Biochemist: The target is the bacterial nitrogen regulatory protein P-II: MKLVVAVVQDKDAGRLIEELVDRGYRATKLASTGGFLKEGNTTLLVGAEDPQVDEVVAIIKRVCRPREQVVTPLGPIGGAVDTYVPYPVEVIVGGATIFVLNVERFEHV

The starting binder is this nanobody: QLQLVESGGGLVQAGGSMRLSCAASRNTFNYPVGWHRQAPGKQRELVAKIVADYPIYADSVKGRFTISRDNTKNTVYLQMNSLKVEDTAVYYCAAFDLDTGEDYWGQGTQVTVSS

Predicted structure:
């Protein structure tokens, strides 16, 4: 039995949980991991049998793949700015850090 | 390109049995392969799948359905026993390519359970 720990961006966490559940896996969301892969991350725990780990990892890789997103910066709050000219900015979103841990002991009460 | 072909569907009375087959166009030994179903007006749901030699079943079919794999024929089977009217649906074979993250789906086979 393995425990898959995935640290993903908050924006991907909801879709990832939905995909995992749809494929018969249970995922537990932790609040925040702080510092690892930067702020705004969600940590998921996924219990899996040894043969299932590769599927779980493949789902995470698909949902959290690095990809480009174009955003326009917001202007200053609370007033007009004569010289502010917003430009679209291309950013990279996605990515995941995945740990696969051995479960020495599992109990359910 | 992986192709999946379902067979074995049809009409059966409640309490009866039926076996579905999913023939793959190439070896799927390393792929999770399984069955989903969609009843009229409902969302598609997982029924059973086999990951390596480890089966996973939806709660609604545990004890009644058995999934198995014959790797020499590239075929996955779903043995359905003690069928109920609520098992009526189109049953789809699905495979998940672990290397590309792509899903492959069959055309579906109708299973109708009459009271």
């Amino acid at each position: 039995m393995k425990l898959v720990v995935a640290v993903v961006q908050d924006k991907d966490a909801g879709r990832l949980i939905e995909e995992l559940v749809d494929r018969g896996y249970r995922a537990t969301k932790l609040a925040s991991t702080g510092g690892f892969l930067k702020e705004g991350n969600t940590t998921l725990l996924v219990g899996a049998e040894d043969p299932q780990v590769d599927e779980v990892v493949a789902i995470i890789k698909r949902v959290c793949r690095p990809r480009e997103q174009v955003v326009t910066p917001l202007g200053p709050i609370g007033g007009a700015v004569d010289t502010y000219v917003p430009y679209p900015v291309e950013v990279i979103v996605g990515g995941a850090t995945i740990f696969v841990l051995n479960v020495e002991r599992f109990e359910h009460v | 390109q992986l192709q999946l072909v379902e067979s074995g569907g049809g009409l059966v009375q409640a309490g009866g049995s039926m076996r579905l087959s999913c023939a793959a166009s190439r070896n799927t030994f390393n792929y999770p392969v399984g069955w989903h179903r969609q009843a009229p007006g409902k969302q598609r749901e997982l029924v059973a799948k086999i990951v390596a030699d480890y089966p996973i079943y939806a709660d609604s079919v545990k004890g009644r359905f058995t999934i198995s794999r014959d790797n020499t024929k590239n075929t996955v089977y779903l043995q359905m026993n003690s069928l109920k009217v609520e098992d009526t649906a189109v049953y789809y074979c699905a495979a998940f390519d672990l290397d590309t993250g792509e899903d492959y789906w069959g055309q579906g086979t109708q299973v109708t359970v009459s009271s």

Structural biologist: Both the structures and the binding outcomes come from computer models, so everything here is predicted rather than measured.

Biochemist: Numbering each chain sequentially, what happens with arginine in place of the binder's Lys49?

Structural biologist: Lys49, in CDR2, hydrogen-bonds to the backbone of target Arg23 and forms a salt bridge with target Glu55. Predicted binding is essentially unchanged, so lysine stays. Arginine keeps both links, and binder His36 gains a hydrogen bond to the backbone of target Asp22. However, the arginine lies against the similarly charged Arg23, which may cancel any gain.

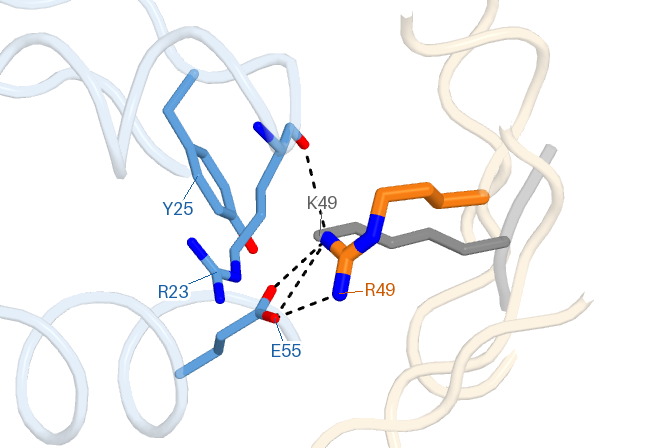
Arginine (orange) in place of Lys49 (gray), with target Arg23, Tyr25 and Glu55 in blue. Each close-up shows one of several predicted models, with close polar atoms joined by dashes; the description keeps to bonds found in a majority of the models.

Biochemist: What about lysine in place of Gly101, in CDR3?

Structural biologist: The glycine's backbone hydrogen-bonds to target Arg62. This variant comes out far behind in the prediction and is dropped. It has no reliable modelled placement, so its contacts are unknown, though a positive charge may be unwelcome near target Arg23 and Arg62.

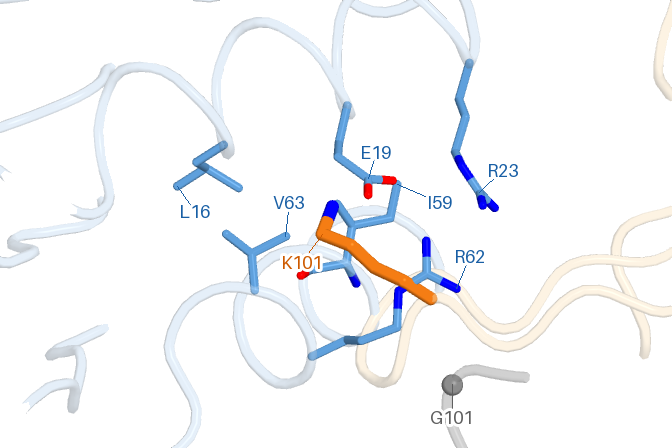
Lysine in place of Gly101, overlaid on the earlier design's pose, with target residues including Arg23 and Arg62.

Biochemist: And lysine in place of Leu98, in the same loop?

Structural biologist: Leu98 rests against target Asp54 and Glu55. The change is predicted to be neutral, and leucine stays. Lysine still lies along Asp54 and adds a salt bridge to it, perhaps offsetting the loss of the Glu55 contact and of one between binder Tyr54 and target Gln52.

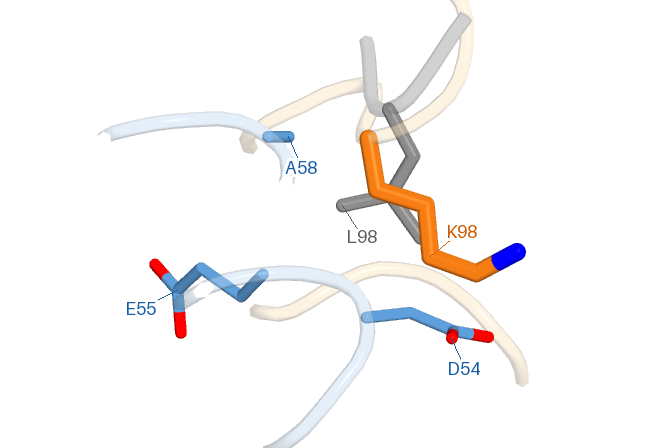
Lysine in place of Leu98, with target Asp54, Glu55 and Ala58.

Biochemist: How does phenylalanine fare in place of Ile56, in CDR2?

Structural biologist: Ile56 touches target Gln52. The variant comes out about level in the prediction and is not kept. The ring meets target Glu49, Pro51 and Gln52, and binder Lys49 gains a hydrogen bond to target Tyr25. But binder Tyr54 loses Glu49 and Gln52, so one ring may simply be taking over from another.

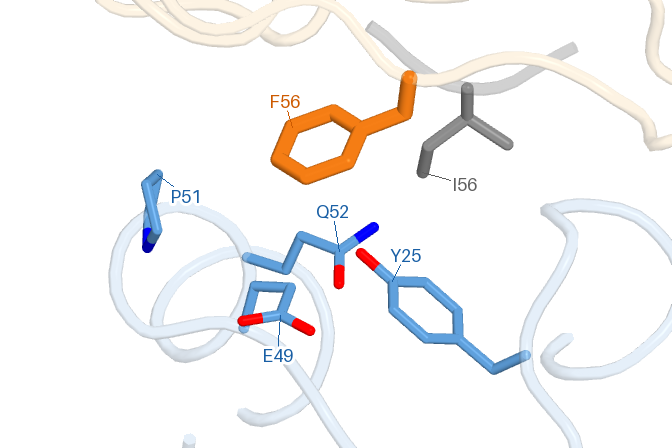
Phenylalanine in place of Ile56, with target Tyr25, Glu49, Pro51 and Gln52.

Biochemist: And tyrosine in place of Ile56?

Structural biologist: Starting again from the isoleucine against target Gln52, predicted binding is improved, and this becomes the working design. Tyr56 settles on target Gly24, and binder Lys49 again bonds to target Tyr25. Phenylalanine gives that bond too, so it cannot explain the gain alone. Possibly it helps that this ring leaves binder Tyr54's contacts intact.

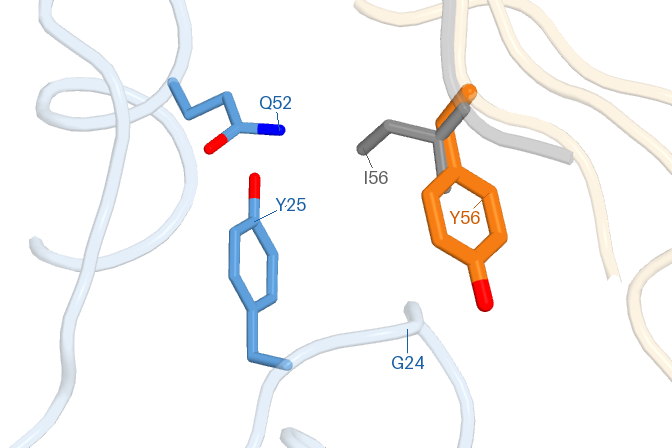
Tyrosine in place of Ile56, with target Gly24, Tyr25 and Gln52.

Biochemist: What does proline do in place of the binder's Val51?

Structural biologist: This CDR2 valine now only grazes target Pro51, Gln52 and Glu55. The change is predicted to be severely damaging, so valine stays. The new proline brushes target Tyr25, Pro51 and Glu55, while binder Ala52 comes against target Pro51. Those contacts hardly explain the drop, but proline's constrained backbone and missing amide hydrogen may distort CDR2.

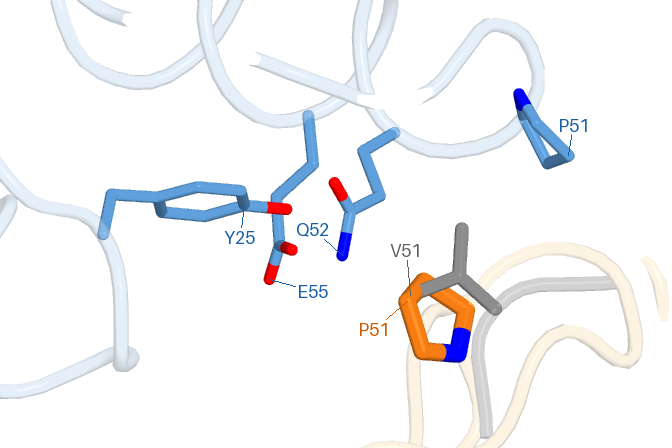
Proline in place of binder Val51, with target Tyr25, Pro51, Gln52 and Glu55.

Biochemist: What about glutamate in place of Asp103, in CDR3?

Structural biologist: Asp103 forms salt bridges with target Arg23 and Arg62. Predicted binding is sharply reduced, and aspartate is retained. The model cannot place this variant with confidence. Since the charge is the same, the extra methylene may spoil the geometry needed to engage both arginines.

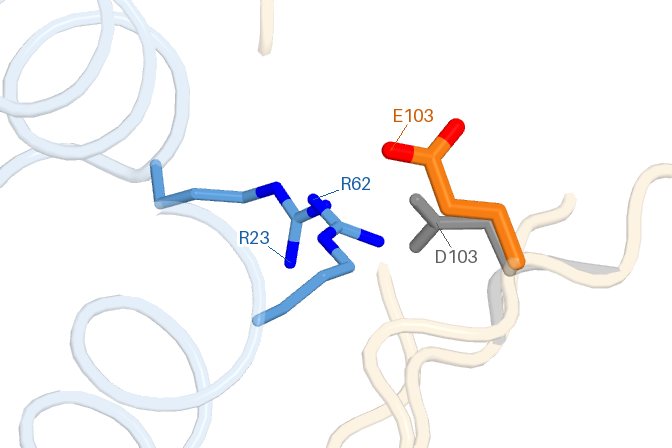
Glutamate in place of Asp103, overlaid on the earlier design's pose, with target Arg23 and Arg62.

Biochemist: And lysine in place of Ala52, in CDR2?

Structural biologist: Ala52 has no consistent contact with the target. The variant comes out ahead in the prediction, so Lys52 joins Tyr56 in the working design. Lysine finds no steady partner either, though binder Val51 now sits against target Pro51. Longer-range attraction to this acidic part of the target could contribute, but the contacts leave the reason open.

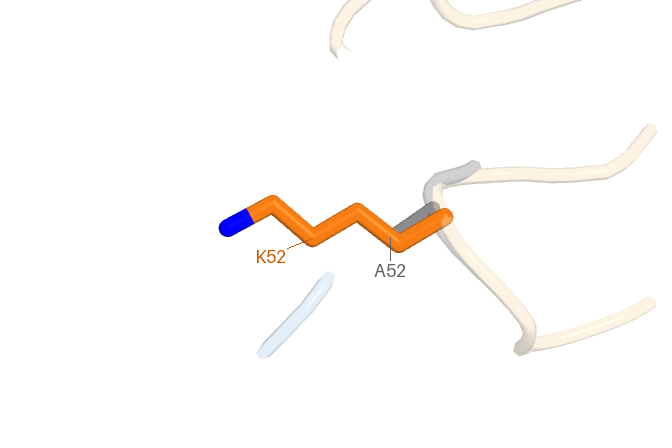
Lysine in place of Ala52, with no target residue near enough to be drawn.

Biochemist: What happens with alanine in place of Tyr56?

Structural biologist: The binder's tyrosine leans on target Gly24. Removing the ring is predicted to be tolerated, with no clear gain, so tyrosine stays. Alanine only skims target Gln52. The Gly24 contact therefore seems dispensable, at least with Lys52 present, which cautions against crediting it for tyrosine's earlier advantage.

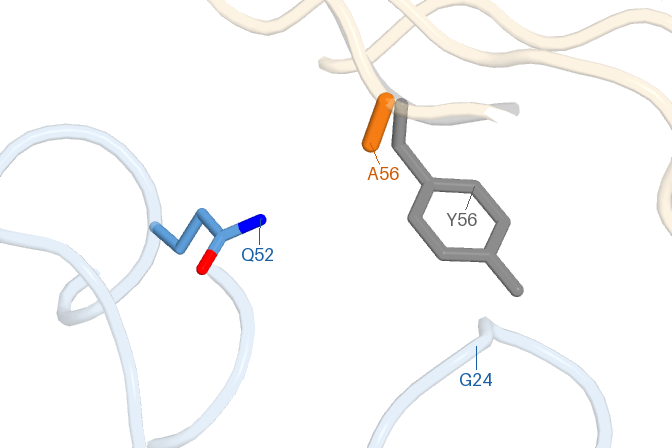
Alanine in place of Tyr56, with target Gly24 and Gln52.

Biochemist: And isoleucine in place of nearby Tyr54?

Structural biologist: That CDR2 ring covers target Glu49, Pro51 and Gln52. The change is predicted to be deleterious and is left out. Isoleucine reaches only Pro51, and binder Leu98 loses a contact with target Ala58. A broad, flat ring probably spans this patch better than a short, branched chain.

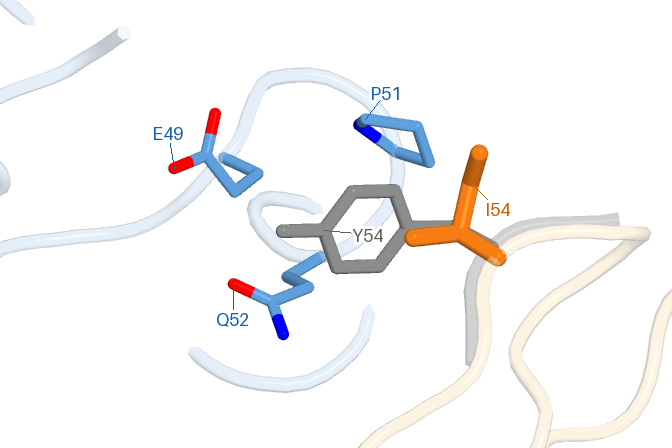
Isoleucine in place of Tyr54, with target Glu49, Pro51 and Gln52.

Biochemist: Back in CDR3, what about aspartate in place of Gly101?

Structural biologist: Glycine still has its backbone hydrogen bond to target Arg62. Predicted binding is greatly reduced, so glycine remains. The bond survives, but binder Phe96 loses contact with target Arg23, and binder Leu98 with target Ala58. Although an acid might seem suited to the nearby arginines, a charge of either sign here may unsettle the loop's fit.

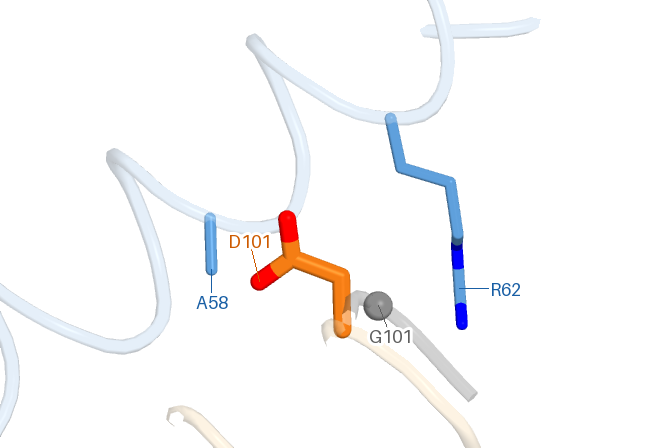
Aspartate in place of Gly101, with target Ala58 and Arg62.

Biochemist: How does tryptophan do in place of the binder's Val51?

Structural biologist: Valine rests on target Pro51. The variant falls far behind in the prediction and is set aside. Tryptophan also touches Pro51, but binder Tyr54 loses target Glu49 and Gln52. Its bulk probably displaces that neighbour, suggesting, as proline does, that this position helps shape CDR2.

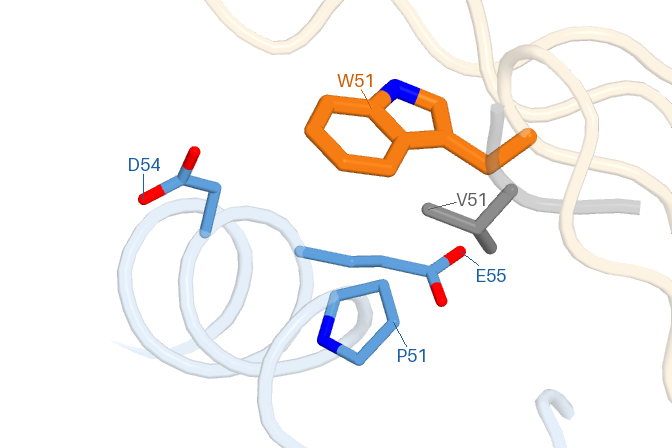
Tryptophan in place of binder Val51, with target Pro51, Asp54 and Glu55.

Biochemist: And tyrosine in place of Gly101?

Structural biologist: The binder's glycine offers just its backbone bond to target Arg62. Predicted binding is about unchanged, and the working design keeps glycine. Tyrosine preserves the bond and lies against target Ala58, Lys61 and Arg62, while binder Leu98 loses Ala58. A large neutral residue fits, so charge is a likelier problem than size for lysine and aspartate.

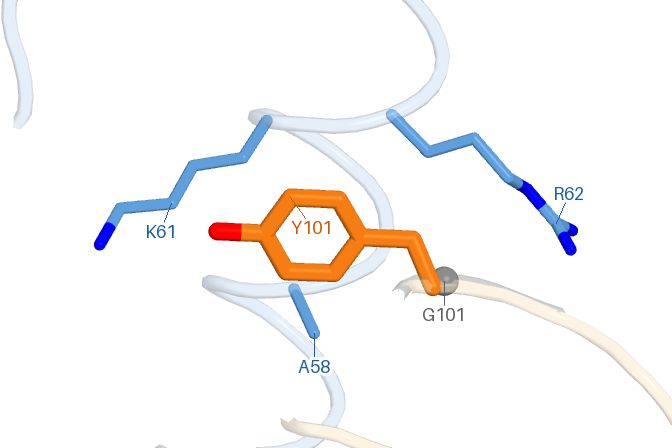
Tyrosine in place of Gly101, with target Ala58, Lys61 and Arg62.

Biochemist: What about alanine in place of the binder's Leu98?

Structural biologist: Leucine at this stage contacts target Asp54, Glu55 and Ala58. Alanine comes out behind in the prediction and is not adopted. It retains only Asp54. Binder Lys49 also loses its bond to target Tyr25, and binder Phe96 parts from target Arg23 and Arg62. Given that lysine is tolerated, a long side chain here may be what seats the loop on the target helix.

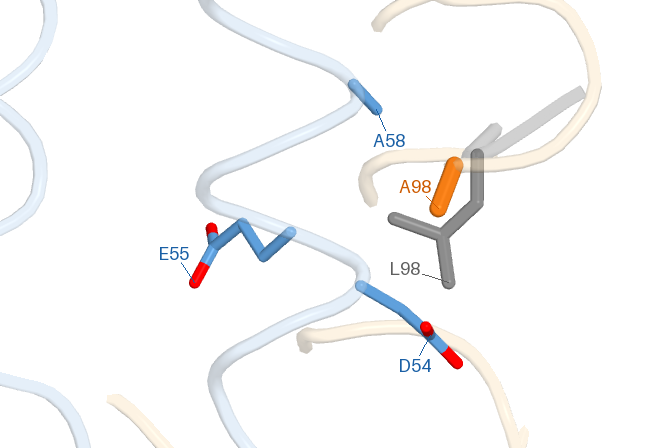
Alanine in place of Leu98, with target Asp54, Glu55 and Ala58.

Biochemist: In CDR1, what does alanine do in place of Pro32?

Structural biologist: Pro32 sits against target Glu55. The change is predicted to be beneficial and enters the working design. Alanine keeps that contact, and binder Lys52 now forms a salt bridge with target Asp54, although binder Val51 loses target Pro51 and binder Leu98 loses target Ala58. A smaller, less rigid residue may let the loops shift enough to make that bridge.

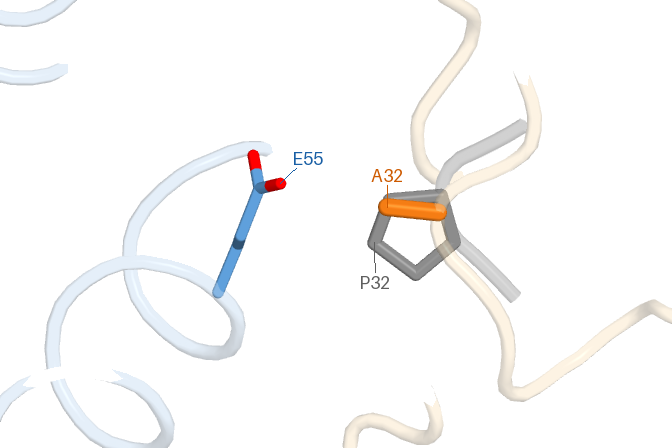
Alanine in place of Pro32, with target Glu55.

Biochemist: And lysine in place of that Ala32?

Structural biologist: The alanine touches target Glu55. Lysine is predicted to be highly deleterious, so alanine stays. No dependable arrangement of the complex emerges. My inference is that the long side chain lacks room, despite the opposite charge nearby.

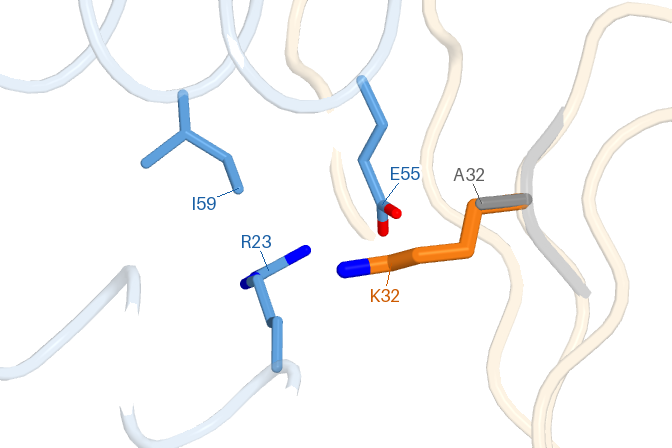
Lysine in place of Ala32, overlaid on the earlier design's pose, with target Arg23, Glu55 and Ile59.

Biochemist: Which design is best overall?

Structural biologist: The one with alanine in place of Pro32, lysine in place of Ala52 and tyrosine in place of Ile56. It comes out far ahead of the start in the prediction, with a confidently modelled interface. Its sequence is: QLQLVESGGGLVQAGGSMRLSCAASRNTFNYAVGWHRQAPGKQRELVAKIVKDYPYYADSVKGRFTISRDNTKNTVYLQMNSLKVEDTAVYYCAAFDLDTGEDYWGQGTQVTVSS

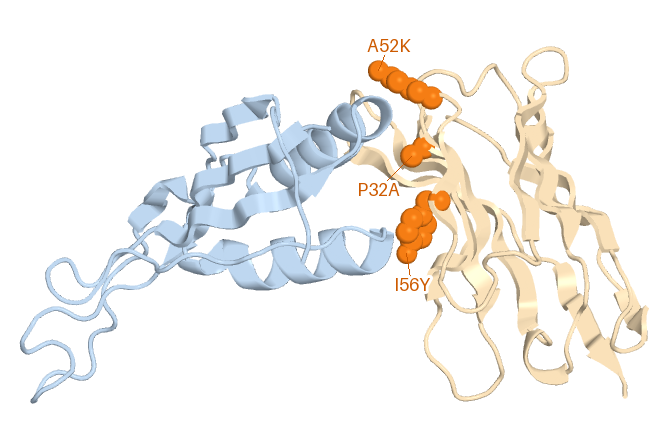
The final complex, with the target pale blue, the binder pale orange and the side chains that differ from the start as orange spheres.

Biochemist: So what does this target want from a binder?

Structural biologist: The predictions favor precisely placed charges. Binder Asp103 pairs with target Arg23 and Arg62, and binder Lys52 with target Asp54. Binder Lys49, where arginine also serves, pairs with target Glu55 and hydrogen-bonds to target Tyr25 and the Arg23 backbone.

Around those charges, they favor a ring at binder position 54 over target Glu49, Pro51 and Gln52, a long side chain at 98, a small one at 32, valine at 51 and an uncharged residue at 101, whose backbone bonds to target Arg62. Binder Phe96 lies across target Arg23, Glu55, Ala58, Ile59 and Arg62, though no variant tests it. Binder position 56 is more forgiving, with tyrosine ahead of isoleucine but later matched by alanine.

The changes to avoid in the binder, going by the predictions, are lysine at 32, proline or tryptophan at 51, lysine or aspartate at 101 and glutamate at 103, and less severely isoleucine at 54 and alanine at 98. A complementary charge seems to help only where the side chain carrying it also fits.